The target was an ATPase from Novosphingobium, and the binder was a nanobody. The site combined a glycine-rich loop near the target's N terminus, a helix near its C terminus bearing both nonpolar and acidic side chains, and neighbouring loops and helical turns. All structures and outcomes described here were computed, and none was measured in an experiment.

Target sequence: MPVIVTHGLKGGAGTTFIAAHIAMALSEAGADVTVLTTTQRDTMPLHFGLQPAMSLPSLFAPAEDAVLAAGIDLRSLTTAPEDNDFVPALRDLGFLETGQDKVMVIDVPASEFAFARRVVPHASANVCVINAAPDTLALMPQVLDEASPENIASTSFVINALDETRRLSRHSSAFIRELVGARLLGRVRLDESVPEAIAMLQPLGKYAPSSAALADVKMIGAALVPALETPGRPWVARGSNPAASSHSSSSPSRAA

Starting nanobody: QVQLQESGGGLVQPGGSLRLSCAASGSIEGAYTIGWYRQAPGKQREQVATILYPRTLIYADSVKGRFTISRDNAKNTVYLQMNSLKPEDTAVYYCNAVEIDGFGEVTLSWGQGTQVTVSS

The two are predicted to dock like this:
Amino acid sequence: MPVIVTHGLKGGAGTTFIAAHIAMALSEAGADVTVLTTTQRDTMPLHFGLQPAMSLPSLFAPAEDAVLAAGIDLRSLTTAPEDNDFVPALRDLGFLETGQDKVMVIDVPASEFAFARRVVPHASANVCVINAAPDTLALMPQVLDEASPENIASTSFVINALDETRRLSRHSSAFIRELVGARLLGRVRLDESVPEAIAMLQPLGKYAPSSAALADVKMIGAALVPALETPGRPWVARGSNPAASSHSSSSPSRAA
Amino acid sequence: QVQLQESGGGLVQPGGSLRLSCAASGSIEGAYTIGWYRQAPGKQREQVATILYPRTLIYADSVKGRFTISRDNAKNTVYLQMNSLKPEDTAVYYCNAVEIDGFGEVTLSWGQGTQVTVSS
């Protein structure tokens, strides 16, 4: 059962938006998708056009309590399992077993970095959502330094809300591409339809089917489909040279 | 992130009226969606009346024709005028603001609530 983790380097990068749309793209590709949030004040329902008062059921709540949006099961970790028991609990629910159609997308806020580090060793993909702002760029050396406590192995990146009409933004995205190389999954263009859809309580795909941001997140979601078949490896773009990473795949045990 | 403070709740007889006020700590023109929700004991919080971006008003079917939402941007205040109150309107009433940025980042602000009790 593939698990995809989304997180950010700092708050405010739009990690929940990216998680919601990855989930929708995987569901459209035929996966049975569950989205898990890790906060009690959850904004995830709004990305599906649900009202702000919507409460999500616990991951452990029975199926009759499910909140479904676009065929996706929305869950919250509102009652945490015992400290070190989350990964065994996922396994007991069937999420870490091979040969299942189920996919879990876990939306982890930047403030819950320790939780992200516990889950990533069991994830098929780890996606870090960034913006092209100077303070984000200043944090990236620590994330990329394998000796740093801020490093999460197998991290791939998405640049969110990139305004490609500005020269500075194009230069920043080019610098990020040089810095992270094949670990860059893609970018999502700045698009005012995104906040407008949320404010109208409509999913982006219904509000603005021609949205540039919608097209971009669909491509990012499609790019993650191969990771569902090869869990525990760093995500790299197609056509990349994986020679350095293919011998270091220490995660085949999850596939066994 | 704005702070919200509700007032105007209380005990009223069936058929009576109340006006709730929601005072914001700063400008509410930046909030894309602002409105009133209510929660009765043992029930989930439900939408009552909302001003959607930019000026669309929506009301729950149970309150249409009886309740009116309005906004005074100069006072950073949202009002709920409640007329023809029924015992079924008994609940804690909450003000909510939804702020959204260009990254799709959402910030929810809730007030502490004000009790409305409709009883003979």

Residues are numbered sequentially along each chain, not by an antibody scheme. In the starting model, the binder's CDR3 covered much of the site. I100 lay against target P195, I198 and A199 on the C-terminal helix. F103 sat among target A13, N131 and A161, with its backbone hydrogen-bonded to N160, while E105 bonded to the backbone of target G14 in the glycine-rich loop. From CDR1, T33 bonded to the backbone of target A199, and the framework residues Y37, R45 and W110 gathered around the target loop containing P52 and A53. Each candidate was compared with the parent sequence, meaning the best design up to that point.

The first candidate combined I100D and G104L in CDR3 and was a far poorer predicted binder. D100 kept no steady contact where isoleucine had covered target P195, I198 and A199. L104 reached target A161, V194 and P195, whereas glycine had only grazed the surface. The nanobody shifted, losing the T33 hydrogen bond and the Y37 contacts with target P52 and A53. Placing a charge against a nonpolar patch was a plausible cause, but the two mutations could not be separated.

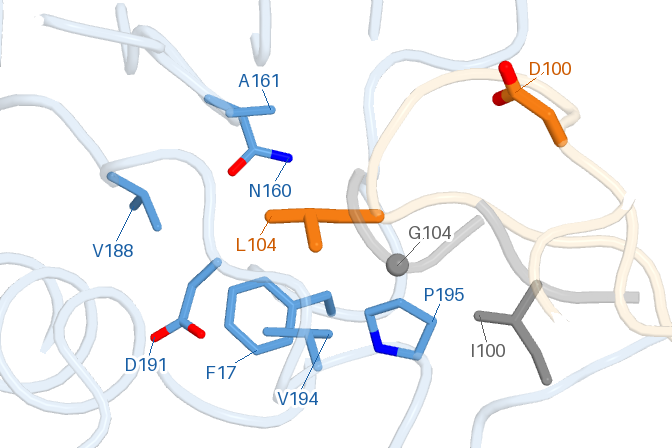
G104L and I100D near target F17, N160, A161, V194 and P195, with old side chains in gray, new ones in orange and target residues in blue. In every panel, a dashed line is a polar contact in that particular model; the text goes by what most predictions agree on, which may be fewer bonds.

Pairing G102S with G104V, also in CDR3, made the modelled interaction far weaker. G102 had lightly touched target A161 and L190, and G104 had skimmed F17, H47, V194 and I198. The mutant could not be placed reliably on the target, so there were no new contacts to interpret. Replacing both glycines may have restricted the loop's shape, particularly since valine branches close to the backbone. The starting design remained the parent sequence.

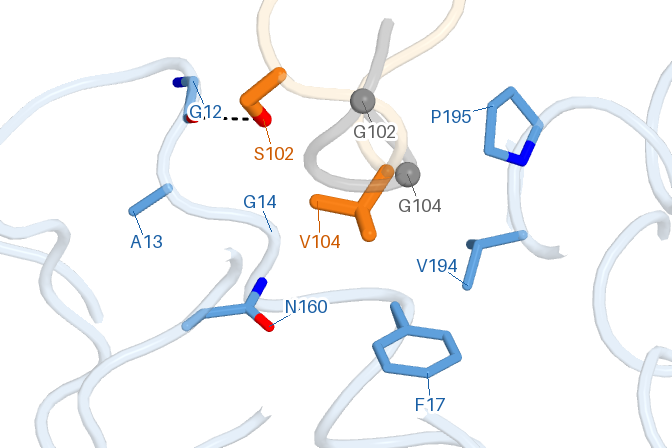
G104V and G102S with target G12, A13, G14, F17, N160, V194 and P195.

T33N in CDR1 gave a better predicted binder. Asparagine preserved the hydrogen bond to the backbone of target A199 and also rested against that residue. Elsewhere, binder Y32 gained contact with target P195, F103 with N160 and L108 with P52, although Y53 loosened from A199. The longer amide side chain may have satisfied the same backbone while letting the surrounding interface settle more closely. T33N was carried forward.

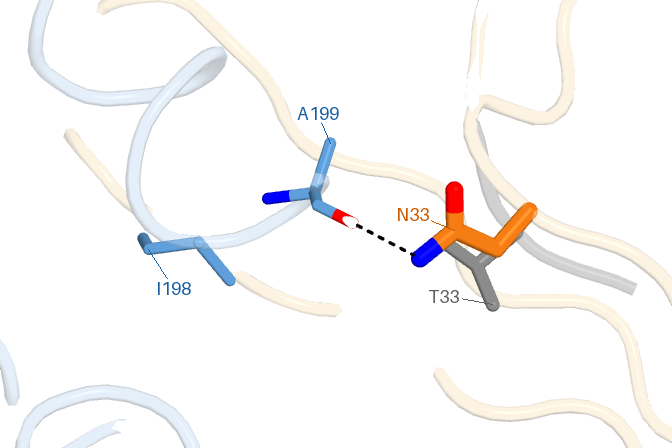
T33N beside target I198 and A199.

With Y53F in CDR2, predicted binding stayed about the same. Tyrosine and phenylalanine alike only brushed target A199 and M200, which suggested that the hydroxyl contributed little in this setting. The parent sequence was kept.

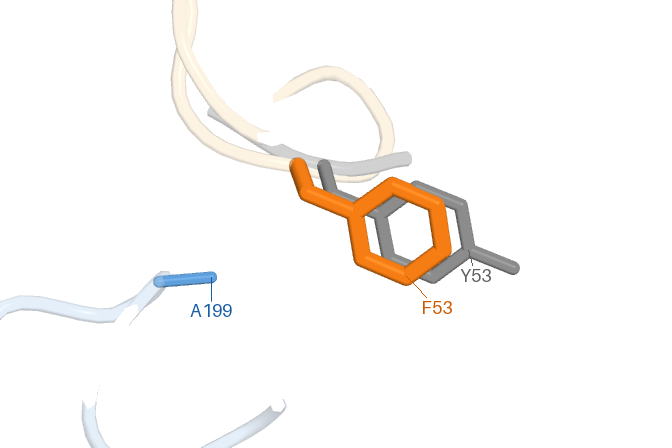
Y53F beside target A199.

The next candidate joined Y53F to I100V, and the modelled interaction got stronger. The shorter V100 held on to target P195 and I198 but gave up A199, while F53 moved from a glancing contact to lie against E196 and A199. Binder N96 also gained target P52, and N33 lost its packing against A199. Since Y53F alone had made no difference, the gain appeared to need I100V, either by itself or together with the phenylalanine. Trimming position 100 may have let the ring approach the helix. Both mutations entered the parent sequence.

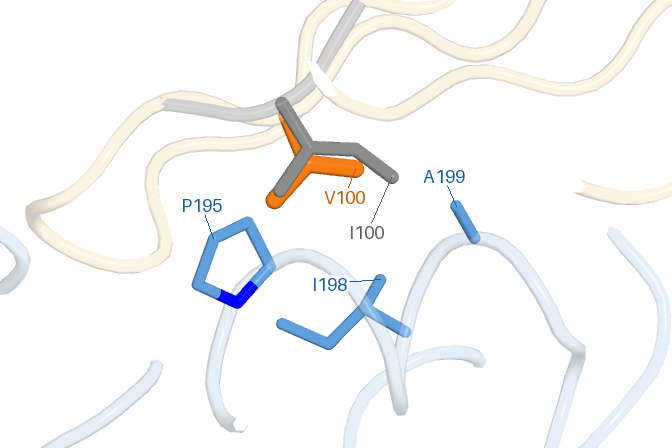
I100V with target P195, I198 and A199.

L52F in CDR2 produced a poorer predicted binder and was dropped. Leucine had rested against target M200 and L201 at the end of the helix, and phenylalanine met the same residues. The larger ring found no new partner, but the contacts did not explain the loss.

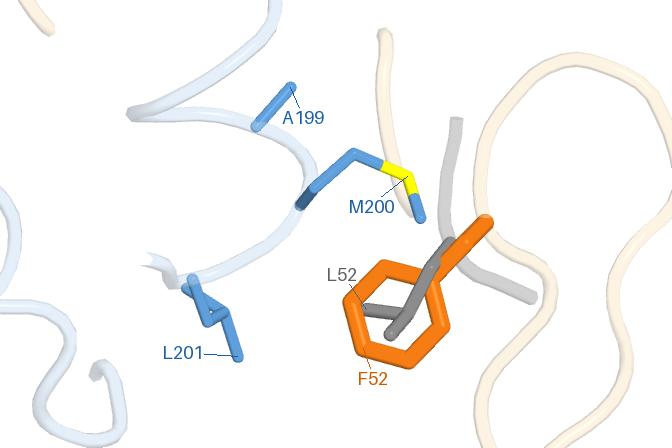
L52F with target A199, M200 and L201.

V100W in CDR3 weakened the modelled interaction greatly. Valine had fitted against target P195 and I198, whereas tryptophan lay across L190, D191, E192 and P195, and the whole nanobody moved. Binder N33 switched its hydrogen bond from the backbone of target A199 to that of P195, and Y37 left P52 and A53 to bond with the backbone of A199. The indole was probably too bulky for the original arrangement, and V100 stayed.

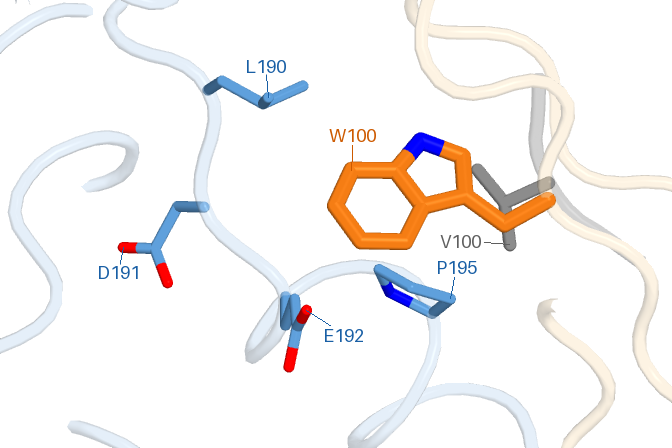
V100W with target L190, D191, E192 and P195, the old binder being laid onto the new pose.

Y32L in CDR1 together with F53L in CDR2 made a poorer predicted binder. L32 settled against target P195 and A199, where tyrosine had only grazed A199. L53, however, lost the ring's contacts with target E196 and A199 and was left just touching M200. The loss at position 53 may have outweighed the added contact at 32, though neither mutation was tested alone. Neither was retained.

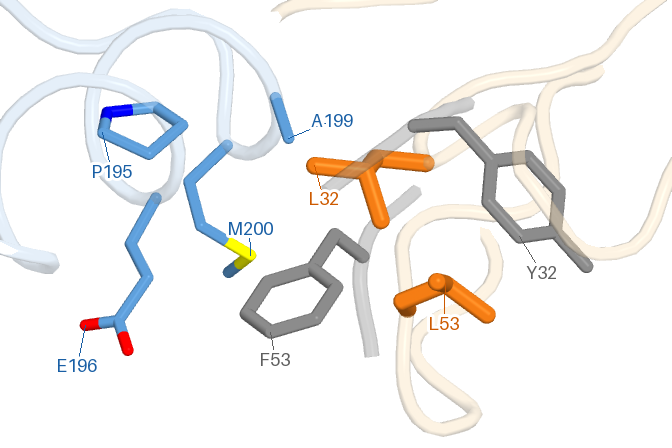
Y32L and F53L with target P195, E196, A199 and M200.

The CDR3 pair D101S and G104D left the modelled interaction far weaker. D101 had made only a marginal contact with target P195, and serine made no lasting one. D104 met target F17 and hydrogen-bonded to N160, but binder F103 lost its own backbone bond to N160 and moved from A13 and N131 toward F17, L190 and D191. The new aspartate may have competed for N160, or removing D101 may have changed the loop's shape. The parent sequence stood.

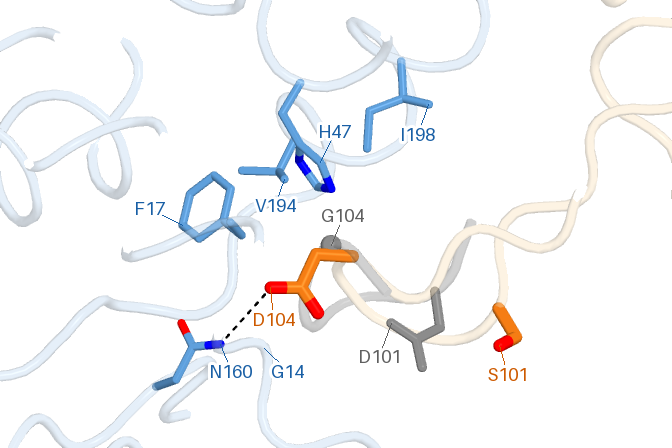
G104D and D101S with target G14, F17, H47, N160, V194 and I198.

A candidate carrying F53Y and D101L was a far poorer predicted binder and was set aside. Y53 drew back from target E196 and A199 into faint contact with A199 and M200, and L101 found no stable partner. The N33 hydrogen bond to target A199 disappeared, as did the contacts of V100 with I198 and F103 with N160. Tyrosine and phenylalanine had been interchangeable at 53 before I100V, which cast suspicion on D101L. D101 may have supported the CDR3 conformation despite hardly meeting the target, although a cost from tyrosine alongside V100 could not be excluded.

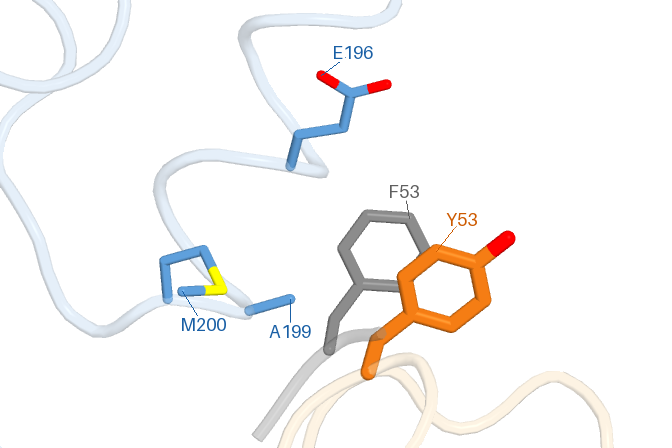
F53Y with target E196, A199 and M200.

G102D in CDR3 left predicted binding essentially unchanged. Glycine had skimmed target A161, L190 and P195, and aspartate made firmer contact with L190 alone. The position evidently had room for a charged side chain, but this brought no advantage and the mutation was not kept.

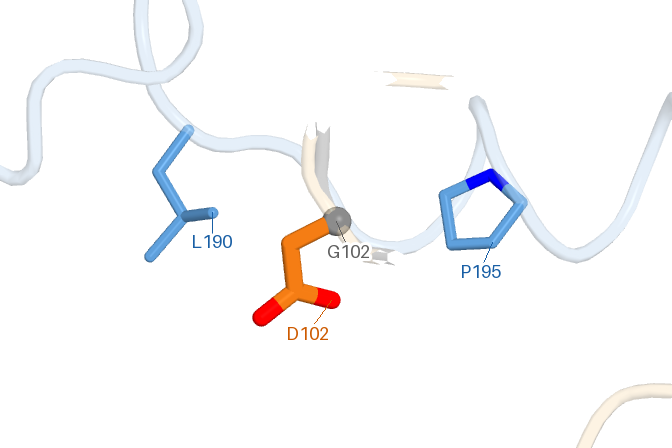
G102D with target L190 and P195.

A31F and Y32S, adjacent in CDR1, yielded a better predicted binder. Alanine had reached only target P195, whereas F31 spread across E192, P195 and E196. S32, like the tyrosine before it, merely brushed target A199. An aromatic ring can lie against proline and the methylene groups of glutamate, so the contacts pointed to F31, although no variant separated it from Y32S. Both were carried forward.

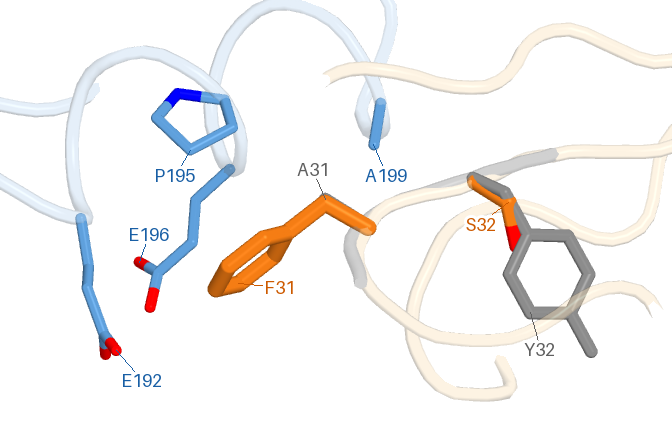
A31F and Y32S with target E192, P195, E196 and A199.

After G104F in CDR3, the modelled interaction was about as strong as before. In place of glycine's light contacts, the ring engaged target F17, N160, A161, V194, P195 and A213, while the neighbouring binder residue F103 lost its packing against A13 and N160. Position 104 could therefore accept a large side chain, but its gains seemed to be offset next door. The parent sequence kept its glycine.

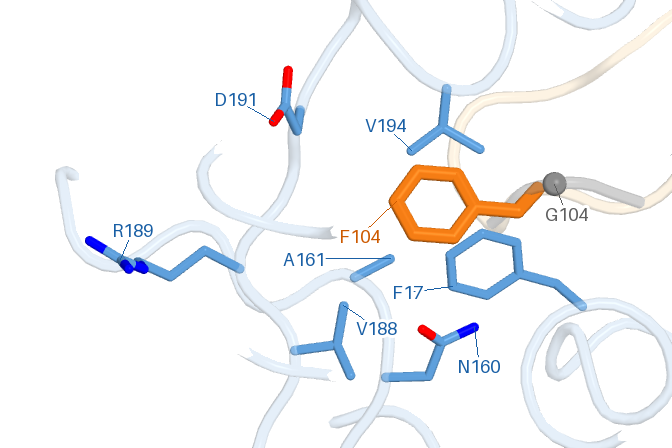
G104F with target F17, N160, A161, V188, R189, D191 and V194.

Combining F31Y with G102S gave a comparable predicted binder. Y31 covered target E192, P195 and E196 as phenylalanine had and added a hydrogen bond to E192, perhaps worth little in competition with water. S102 made the same slight contacts as glycine. Neither mutation was adopted, but the tolerance of serine here suggested that G104V had been the more damaging half of the earlier G102S and G104V pair.

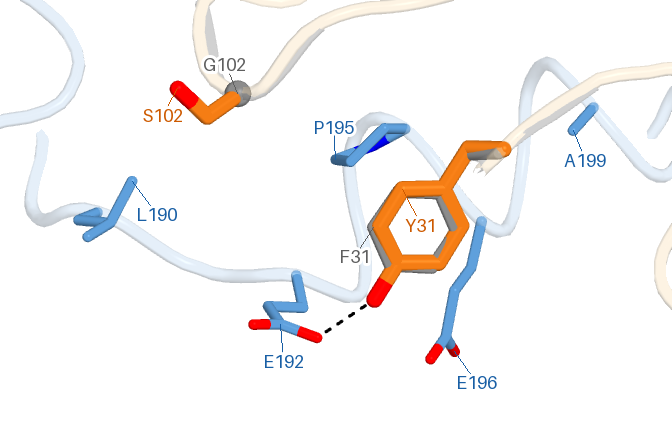
F31Y and G102S with target L190, E192, P195, E196 and A199.

With F53D in CDR2 and D101E in CDR3, the modelled interaction became far weaker. D53 lost the ring's contact with target A199 and scarcely reached M200, while E101 had no steady partner. Binder F103 left target A13 and N131 and gained L190, and E105 lost its packing against G14, although L108 picked up P52. An aspartate near target E196 may have been repelled, and the longer acid at 101 may have disturbed CDR3. Their shares were unresolved, and both were discarded.

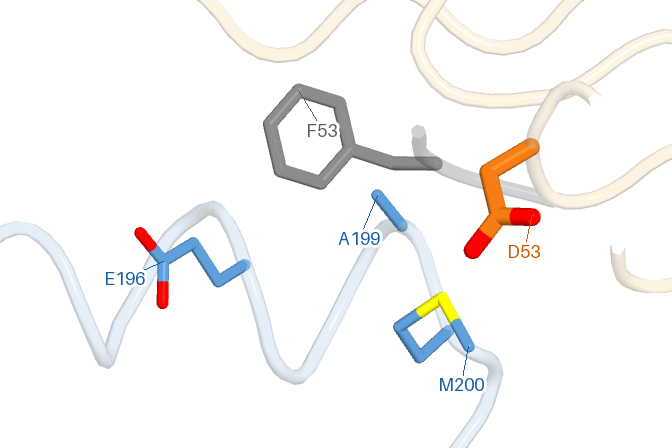
F53D with target E196, A199 and M200.

The best design overall carried A31F, Y32S, T33N, Y53F and I100V. It was a far better predicted binder than the starting nanobody, and its interface was modelled with confidence.

Final nanobody: QVQLQESGGGLVQPGGSLRLSCAASGSIEGFSNIGWYRQAPGKQREQVATILFPRTLIYADSVKGRFTISRDNAKNTVYLQMNSLKPEDTAVYYCNAVEVDGFGEVTLSWGQGTQVTVSS

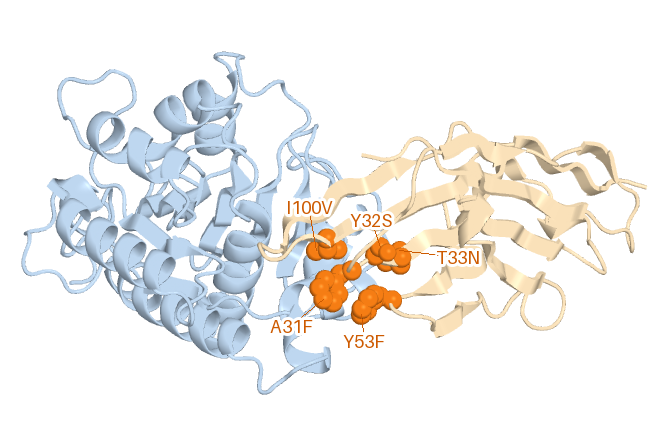
The whole final complex, with the target in pale blue, the binder in pale orange and the side chains that differ from the start as orange spheres.

For this target, the predictions favored a close, largely nonpolar fit along the helix from E192 to M200, where all the retained mutations lay. On the binder, that meant an aromatic ring at 31 over target E192, P195 and E196, accompanied by serine at 32, and asparagine at 33 bonded to the backbone of A199. It also meant leucine at 52 against target M200 and L201, phenylalanine at 53 against A199, and a compact valine at 100 against P195 and I198. The rest of the modelled interface rested on positions that were never mutated: F103 at target A13, N131, N160 and A161, E105 at the glycine-rich loop, V106 and L108 around T43, and Y37, R45, N96, V98 and W110 around P52 and A53.

The predictions disfavored extra bulk at binder positions 52 and 100 and, on the evidence of paired mutations only, aspartate at 53 or 100. They favored keeping D101, since every candidate that replaced it fared far worse, though each carried a second mutation. Position 102 tolerated serine or aspartate without benefit. At 104, glycine was sufficient and phenylalanine neutral, while leucine, valine and aspartate appeared only in much poorer predicted binders. Added contacts did not improve predicted binding when they came with a displaced F103 or a shifted nanobody.